User: The target is a nitroreductase family deazaflavin-dependent oxidoreductase from Micromonosporaceae.
Target sequence: MPIRRFVEYLGHQGWFARMNRSVLPPLDKAMTKVTGGRLIALGIVPALMLTTTGKKSGLPRNQPLAYIPDGENMVLIGSNWGGKKHPGWSYNLIANPKATARVKGKTYPVTARLLEGAERAEKWQKALAIWPAYATYQKRCAPRQIRLFLLTKD
Starting nanobody (VHH): QVQLQESGGGLVQAGGSLRLSCAASGSTSGIYNMGWYRQAPGKLRELVAAIFSSGITYYADSVKGRFTISRDNAKNTVYLQMNSLKAEDTAVYYCNAVQYVNDDFNLYWGQGTQVTVSS

A model of the two together, with the target as the first chain:
Amino acid sequence: MPIRRFVEYLGHQGWFARMNRSVLPPLDKAMTKVTGGRLIALGIVPALMLTTTGKKSGLPRNQPLAYIPDGENMVLIGSNWGGKKHPGWSYNLIANPKATARVKGKTYPVTARLLEGAERAEKWQKALAIWPAYATYQKRCAPRQIRLFLLTKD
Amino acid sequence: QVQLQESGGGLVQAGGSLRLSCAASGSTSGIYNMGWYRQAPGKLRELVAAIFSSGITYYADSVKGRFTISRDNAKNTVYLQMNSLKAEDTAVYYCNAVQYVNDDFNLYWGQGTQVTVSS
């Protein structure tokens, strides 16, 4: 698929649709702490706005995240660009799996489940096929295993 | 519905070369990238190399400088040129294609081709 078609696809992603090339490099810097920010900025994967409950604060925490479509569900990947620590939103979801996701302009209540075992391996294989750099991120952050969450709509 | 046909595997002495081919046919519109994975006995399947429709390539660290992935767009075929082969490269090599259509990613796999590197 040409990268132009991915850019056109992002054009239908609500508030992300208004981004252009002059905005993307600053957005990449602003999203260095957000999992999948470079992939979103390059138009390679679709994005959602995740609202979690802060583990310590109890307050809503919003972040744009890349996701991998999985039928009616969505897979989140906590790569943190290969950083040694898991992303903060992943700790929030472990503490409180109820969240909301804004996808293609619509907001859904969702439940997040941390994937393990064979199910995780299957979704990880799909993520690697879409973006091979996840293998580099996993190597960089070892021994931590990158967390994968399945989001299901309530 | 994408079909992948692999060829080019076989037995080769260490230090030798092989060229794998993978032809995609069927509903190939929307193929986003194609690549090669390998699986040795008792090990997990690992990514070897991938090439995106844009021409961007990715290589596993273990094969950088020895393997080259390339694409013939007219034939919807990708190639893996494997040079300076080592015993550790012995595996079944699988072609993969990732298609993006209808807001989803579809994955397709070939049946695999055996590569055996002898000492």
């Amino acid at each position: 698929m040409p990268i132009r078609r991915f850019v056109e696809y992002l054009g239908h992603q609500g508030w992300f649709a208004r981004m252009n090339r002059s905005v993307l490099p600053p957005l990449d810097k602003a999203m260095t702490k957000v999992t999948g920010g470079r992939l979103i900025a390059l138009g390679i994967v679709p994005a959602l706005m995740l609202t979690t409950t802060g583990k310590k604060s109890g307050l809503p925490r919003n972040q744009p995240l890349a996701y991998i479509p999985d039928g009616e569900n969505m897979v989140l990947i906590g790569s943190n660009w290969g950083g040694k620590k898991h992303p903060g939103w992943s700790y929030n979801l472990i503490a409180n799996p109820k969240a909301t996701a804004r996808v293609k302009g619509k907001t859904y209540p969702v439940t997040a489940r941390l994937l393990e075992g064979a199910e995780r391996a299957e979704k990880w294989q799909k993520a690697l096929a879409i973006w091979p750099a996840y293998a580099t991120y996993q190597k960089r952050c070892a021994p931590r295993q990158i967390r994968l969450f399945l989001l299901t709509k309530d | 519905q994408v079909q992948l046909q692999e060829s080019g595997g076989g037995l080769v002495q260490a230090g030798g070369s092989l060229r794998l081919s993978c032809a995609a046919s069927g509903s190939t519109s929307g193929i986003y990238n194609m690549g090669w994975y390998r699986q040795a006995p008792g090990k997990l399947r690992e990514l070897v190399a991938a090439i995106f429709s844009s021409g961007i390539t990715y290589y596993a660290d273990s094969v950088k400088g020895r393997f080259t992935i390339s694409r013939d767009n007219a034939k919807n075929t990708v190639y893996l040129q494997m040079n300076s082969l080592k015993a550790e490269d012995t595996a079944v090599y699988y072609c993969n294609a990732v298609q993006y259509v209808n807001d989803d990613f579809n994955l397709y796999w070939g049946q695999g081709t055996q590569v055996t590197v002898s000492s």
Structures and effects alike are computed here: each effect is read from a structure prediction model's view of the interface, and no experiment has confirmed any of them. The first trial is F105Q/L107G, two mutations in CDR3. What do they do?

Reply: Numbering simply runs along each chain as shown. In the starting design, Phe105 packs against the target's Phe6, Pro46, Pro69 and Ile130, while Leu107 lies on the target's Lys126 and Ala129. The double mutation is predicted to destabilize the complex strongly, so the starting design remains the working design. The model no longer places either new residue with confidence. A likely reason is lost nonpolar contact, since glutamine is polar and glycine has no side chain to offer. The trial can't say which mutation costs more.

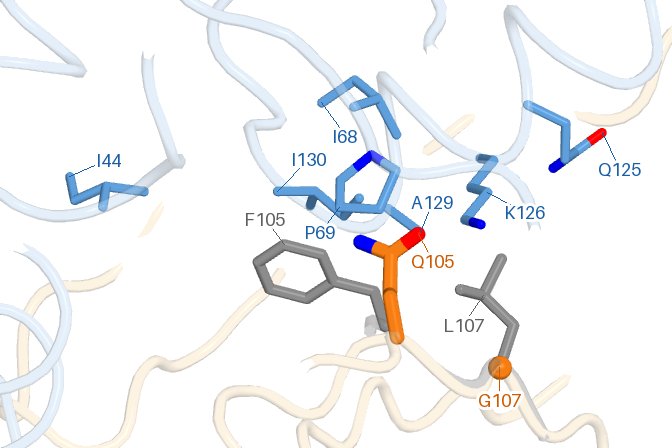
F105Q in close-up, with the old side chain gray, the new one orange and the target's residues, including Pro69, Lys126 and Ile130, blue. Here and below, any dashes link polar atoms that lie close in one sampled model; the text counts only contacts that most of the models share.

User: Next is Y32K/Y58F, still on the starting design. One mutation is in CDR1 and the other in CDR2.

Reply: Tyr32 packs on the target's Ile44 and Ile130. Tyr58 packs on the target's Pro132 and hydrogen-bonds to its Thr136. This pair is predicted to stabilize the complex, and the design carrying Lys32 and Phe58 becomes the working design. Lys32 now only grazes the target's Gly43, whereas Phe58 covers Trp131, Pro132 and Ala133. Elsewhere in the binder, Val98 gains contact with the target's Ile130 and Phe105 with its Val45, while Tyr37 gives up a hydrogen bond to the backbone of Ala129. Phenylalanine lacks tyrosine's hydroxyl, which may suit this largely nonpolar patch better, but the two mutations arrive together and the gain can't be assigned to either.

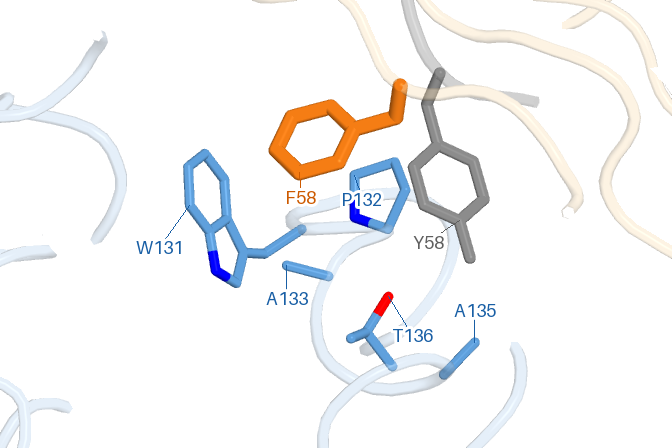
Y58F in close-up, with the target's Trp131, Pro132, Ala133 and Thr136 among the residues drawn.

User: What about S54E/L107G on the new working design? That puts an acid in CDR2 and removes a side chain in CDR3.

Reply: Ser54 has only a marginal contact with the target's Arg21, and Leu107 still packs on Lys126 and Ala129. The calculation disfavors the pair, by a plain margin, and the working design stays as it is. The binder settles into a shifted pose in which neither Glu54 nor Gly107 keeps a steady contact with the target. An acid near Arg21 might look attractive on charge alone, yet no lasting contact forms. Losing the leucine side chain probably contributes, though the trial doesn't separate the two changes.

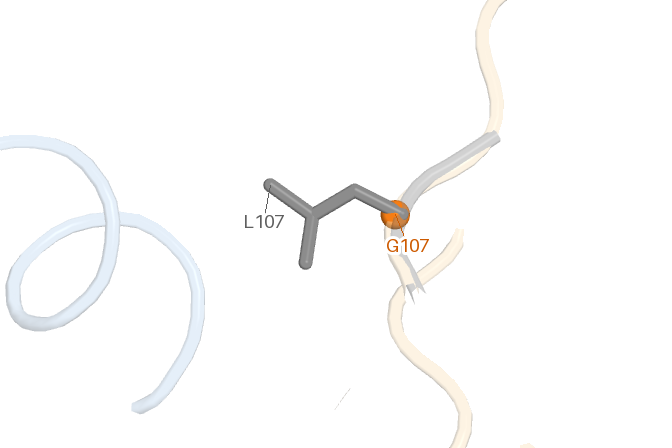
L107G in close-up, with the old binder laid onto the new pose; no target residue is close enough to be drawn.

User: Then F58L/L107R: a smaller nonpolar residue in CDR2 and a positive charge in CDR3.

Reply: In the working design, Phe58 packs on the target's Trp131, Pro132 and Ala133, and Leu107 on its Lys126 and Ala129. Together the mutations are predicted to destabilize the complex by a large margin, so neither is kept. No confident placement emerges for Leu58 or Arg107. One plausible factor is charge, because arginine would sit where leucine met the target's Lys126, and both are positive. The loss of the aromatic ring at 58 could matter as well; this pair can't tell them apart.

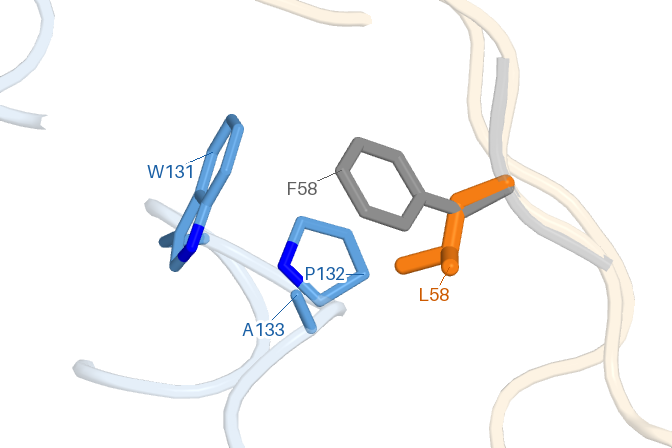
F58L in close-up, with the target's Trp131, Pro132 and Ala133.

User: Now a single mutation in CDR1, N33T. Both residues are polar, so does the swap matter?

Reply: Asn33 hydrogen-bonds to the backbone of the target's Ala129 and Ile130. Replacing it is predicted to destabilize the complex, and asparagine stays in the working design. Thr33 merely brushes the same two residues, and the hydrogen bonds are gone. Tyr100 does pick up packing on the target's Pro46, but evidently not enough to compensate. Threonine's side chain is shorter and has no amide, which probably explains why it doesn't replace what asparagine was doing.

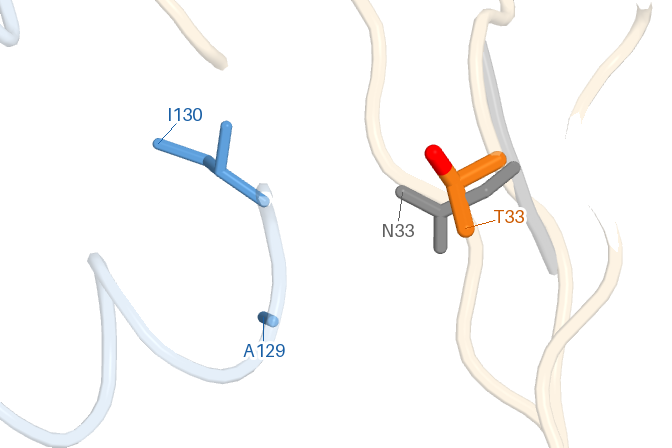
N33T in close-up, with the target's Ala129 and Ile130.

User: Y100W is next, in CDR3. Tryptophan is larger and still aromatic.

Reply: Tyr100 lightly touches the target's Pro46 and Pro69 in the working design. Tryptophan is strongly disfavored by the calculation, and Tyr100 is retained. The new residue actually packs more fully on both prolines, and Tyr37 gains hydrogen bonds to the backbone of Leu128 and Ala129. The losses fall on its neighbors: Asp104 no longer packs on the target's Pro69 or forms its salt bridge with Lys126, and Phe105 loses Val45. The larger side chain may be disturbing the rest of the loop, so a local gain in packing needn't help the whole interface.

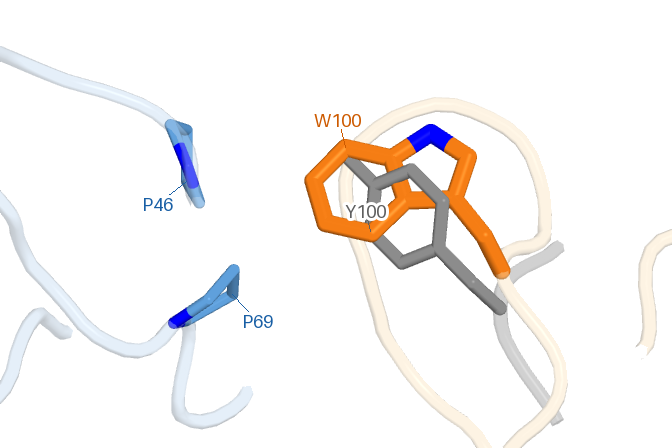
Y100W in close-up, with the target's Pro46 and Pro69.

User: And N96Y, at the start of CDR3?

Reply: Asn96 barely reaches the target's Ala129. The mutation is predicted to be close to neutral, so the working design is unchanged. Tyr96 does pack on Ala129, and the backbone of Phe105 gains a hydrogen bond to the target's Lys126. Against that, Asp104 loses its packing on Pro69 and Leu107 its packing on Lys126. These gains and losses may roughly cancel.

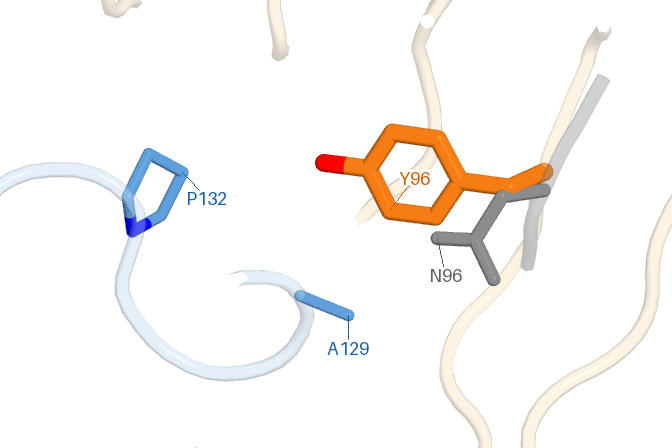
N96Y in close-up, with the target's Ala129 and Pro132.

User: Position 54 comes up again, this time alone: S54T in CDR2.

Reply: Ser54 makes only that slight contact with the target's Arg21. The calculation sees essentially no difference with threonine, and serine stays. Thr54 grazes the target's Arg4 and Arg5 instead. Both side chains are small and polar and neither makes a substantial contact, which fits the flat result.

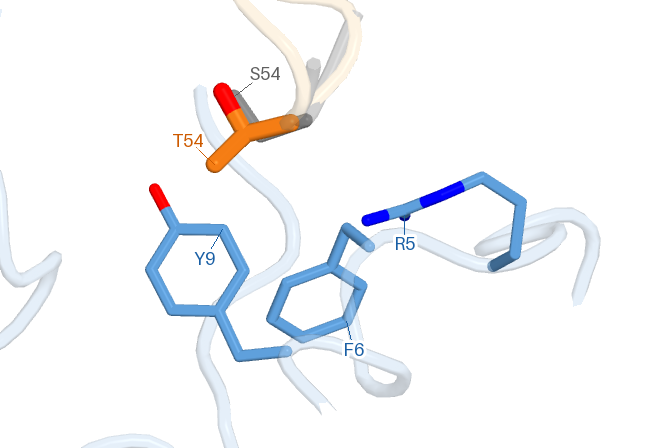
S54T in close-up, with the old binder laid onto the new pose and the target's Arg5, Phe6 and Tyr9 drawn.

User: The next trial is K32Q/F105D, which removes a charge in CDR1 and adds one in CDR3.

Reply: Lys32 just grazes the target's Gly43. Phe105 is far more engaged, packing on Val45, Pro46, Pro69 and Ile130. The pair is predicted to be heavily destabilizing, and the working design keeps both Lys32 and Phe105. Neither replacement is placed confidently. Aspartate puts a negative charge where the target offers mostly nonpolar side chains, a probable source of trouble, although K32Q is never tested apart from it.

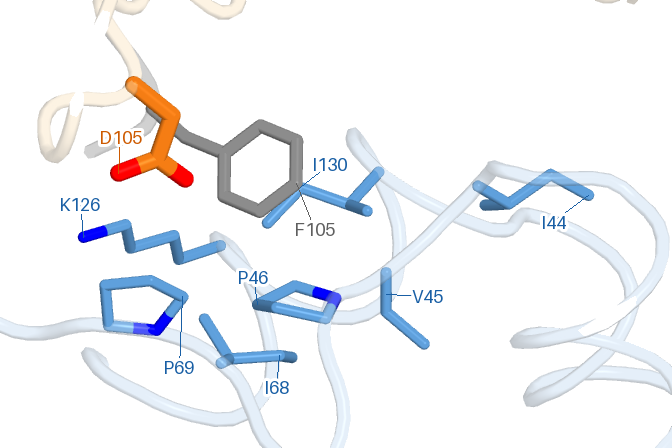
F105D in close-up, with the target's Val45, Pro46, Pro69 and Ile130 among the residues drawn.

User: F58G now changes CDR2 position 58 by itself. What does the side chain contribute?

Reply: Phe58 packs on the target's Trp131, Pro132 and Ala133. Removing its side chain is predicted to destabilize the complex severely, and Phe58 stays. The pose shifts, leaving Gly58 with faint contacts to the target's Asp28 and Met31, and Asp104 loses its packing on Pro69. With no other mutation present, this result points to the phenylalanine side chain itself as important, presumably for its nonpolar bulk.

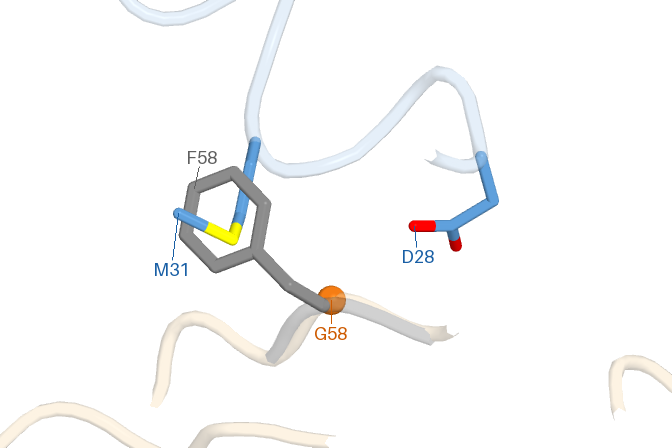
F58G in close-up, with the old binder laid onto the new pose and the target's Asp28 and Met31 drawn.

User: What if Phe105 stays nonpolar but loses its ring, as in F105L?

Reply: Phe105 starts from packing on the target's Val45, Pro46, Pro69 and Ile130. Even this mild-looking mutation is strongly disfavored by the calculation, so phenylalanine remains. Leu105 keeps Pro69 and Ile130 and adds Lys126, but it misses Val45 and Pro46. Tyr37 gains a hydrogen bond to the backbone of Ala129, while Asp104 loses its packing on Pro69, its hydrogen bond to the backbone of Gly71 and its salt bridge with Lys126. Leucine is smaller and not aromatic, so it probably fills this nonpolar site less well.

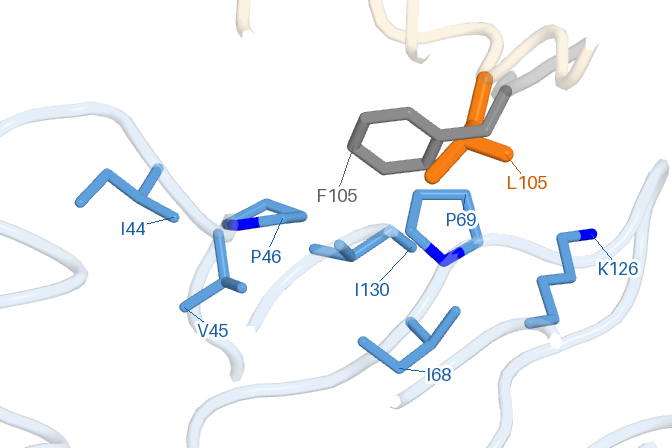
F105L in close-up, with the target's Val45, Pro46, Pro69, Lys126 and Ile130 among the residues drawn.

User: F52A/L107I pairs a cut in CDR2 with a change of shape in CDR3. How does it fare?

Reply: Phe52 packs on the target's Ile44, Trp131 and Pro132, and Leu107 on Lys126 and Ala129. The pair is predicted to be strongly destabilizing, and the working design holds. Ala52 retains only Ile44. Ile107 still packs on Ala129 and reaches Ile130, but loses Lys126. Asn33's hydrogen bond to the backbone of Ala129 also disappears, along with Val98's packing on Ala129 and Asp104's on Pro69. Alanine's small size likely accounts for the contacts missing at 52, but how much of the penalty belongs to each mutation is unknown.

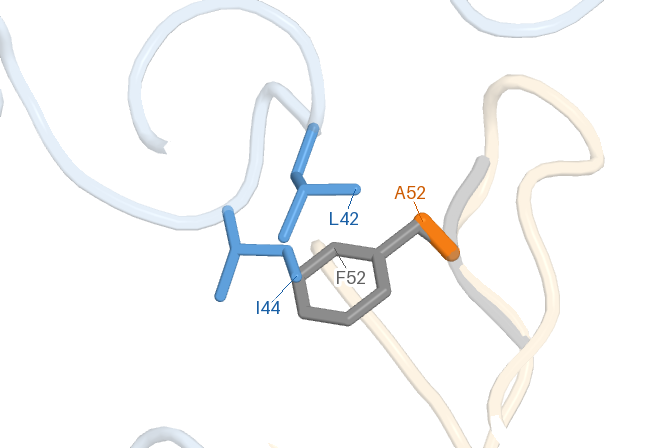
F52A in close-up, with the old binder laid onto the new pose and the target's Leu42 and Ile44 drawn.

User: D104H in CDR3 would remove a negative charge. What is Asp104 doing?

Reply: Quite a lot, on paper: it packs on the target's Pro69, hydrogen-bonds to the backbone of Gly71 and forms a salt bridge with Lys126. Even so, histidine is favored by the calculation, and the design with His104 becomes the working design. His104 itself barely touches Gly71. Nearby, Tyr100 gains packing on the target's Pro69 and Phe105 on its Ile68. Those small gains may help, but the contacts don't really explain why giving up a salt bridge pays off.

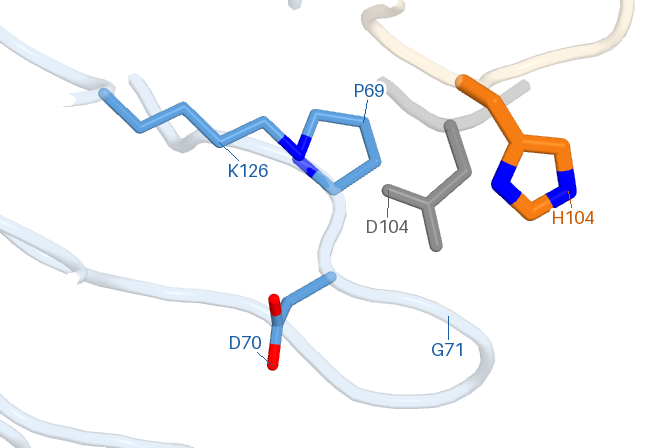
D104H in close-up, with the target's Pro69, Asp70, Gly71 and Lys126.

User: On that design, F58I/Y100I swaps two aromatic residues for isoleucine, one in CDR2 and one in CDR3.

Reply: Phe58 packs on the target's Pro132 and Ala133, and Tyr100 on Pro46 and Pro69. The double mutation is predicted to destabilize the complex by a wide margin, and both aromatics stay. The model finds no confident placement for either isoleucine. Isoleucine is nonpolar but has no flat ring, which may be what these proline-containing patches miss. The two positions aren't separated here.

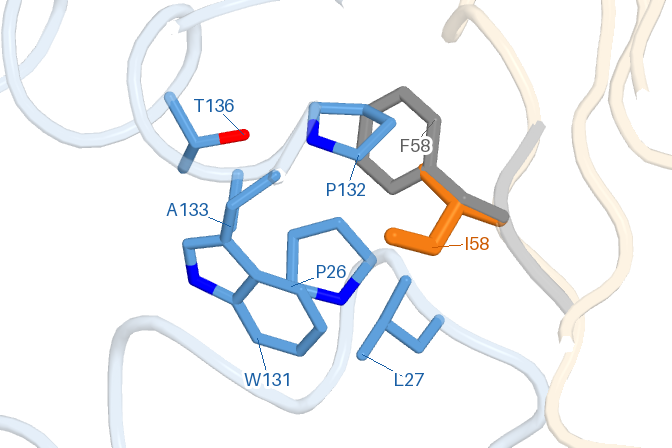
F58I in close-up, with the target's Trp131, Pro132, Ala133 and Thr136 among the residues drawn.

User: H104Y revisits position 104 with a larger aromatic residue.

Reply: His104 has just a slight contact with the target's Gly71. Tyrosine is predicted to destabilize the complex, and histidine is kept. Tyr104 touches the same glycine just as lightly, so the listed contacts offer no explanation for the drop.

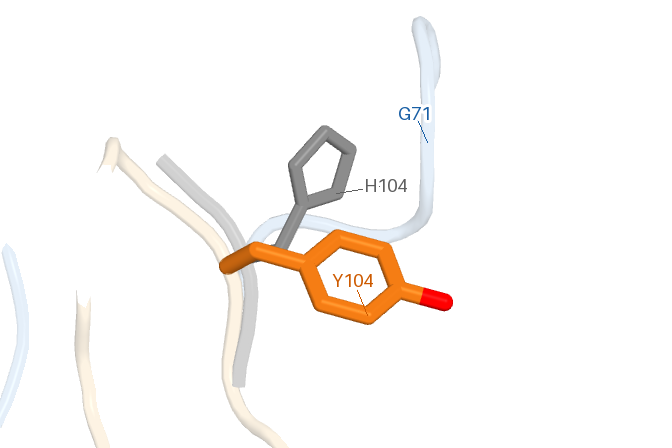
H104Y in close-up, with the target's Gly71.

User: And L107F, which finally changes position 107 on its own?

Reply: Leu107 packs on the target's Lys126 and Ala129. Phenylalanine is predicted to stabilize the complex, and the design carrying it becomes the working design. The pose shifts somewhat, and Phe107 packs on Lys126, Ala129 and also Ile130. Its larger nonpolar side chain probably covers more of this surface.

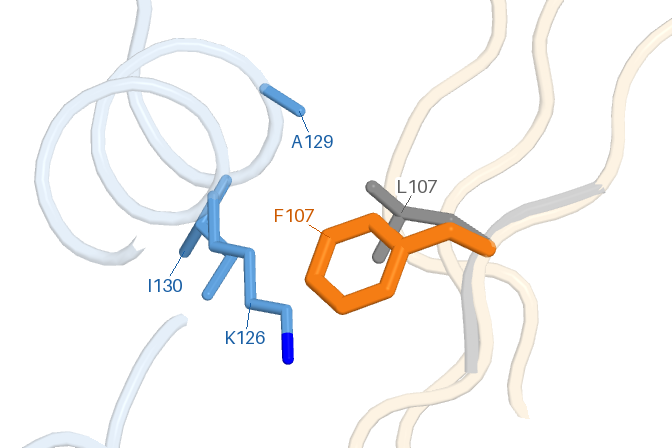
L107F in close-up, with the old binder laid onto the new pose and the target's Lys126, Ala129 and Ile130 drawn.

User: Which design comes out best, and what does this target want from a binder?

Reply: The overall best is the last working design, which carries Y32K, Y58F, D104H and L107F. It is predicted to be far more favorable than the starting design.
Final design: QVQLQESGGGLVQAGGSLRLSCAASGSTSGIKNMGWYRQAPGKLRELVAAIFSSGITFYADSVKGRFTISRDNAKNTVYLQMNSLKAEDTAVYYCNAVQYVNDHFNFYWGQGTQVTVSS

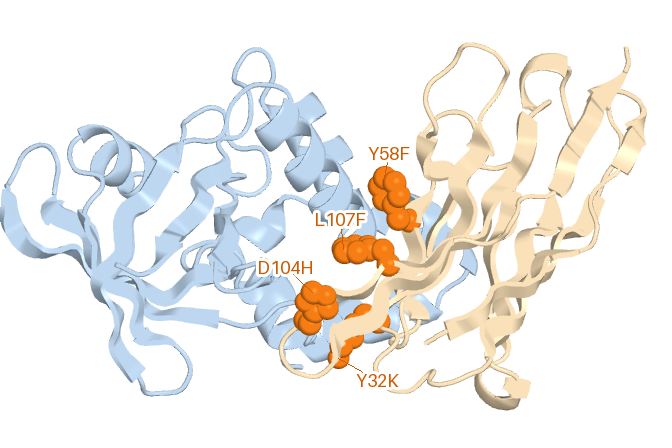
The whole final complex, with the target in pale blue, the binder in pale orange and the side chains that differ from the start as orange spheres.

The predictions favor a nonpolar, largely aromatic surface on the binder. Position 105 wants phenylalanine, against the target's Val45, Ile68, Pro69 and Ile130: leucine alone is costly, and the polar and charged replacements fail in pairs. Position 58 also wants phenylalanine, against Pro132 and Ala133. Glycine alone is very damaging there, and leucine and isoleucine fare badly in company. Position 107 favors a large nonpolar side chain, with phenylalanine the best supported; glycine, arginine and isoleucine were tried only alongside other mutations. Phe52 appears useful on Ile44, Trp131 and Pro132, but its one test was also a pair.

Polar groups help in specific places. Asn33 is worth keeping for its hydrogen bonds to the backbone of the target's Ala129 and Ile130. Tyr100 suits Pro46 and Pro69 better than tryptophan does, so extra bulk isn't always welcome. At 104, histidine is preferred to both aspartate and tyrosine, for reasons the contacts leave open. Asp61 and Asp103 form salt bridges with the target's Lys139 and Lys104 in the final model, but neither was varied.

Positions 54 and 96 look tolerant, given the neutral S54T and N96Y, and the value of Lys32 is unresolved because it never changed alone. What the predictions advise against is shrinking the aromatic residues at 58 and 105, putting polar or charged groups into the nonpolar patch around 105, and judging a mutation by its own new contacts without checking what its neighbors lose.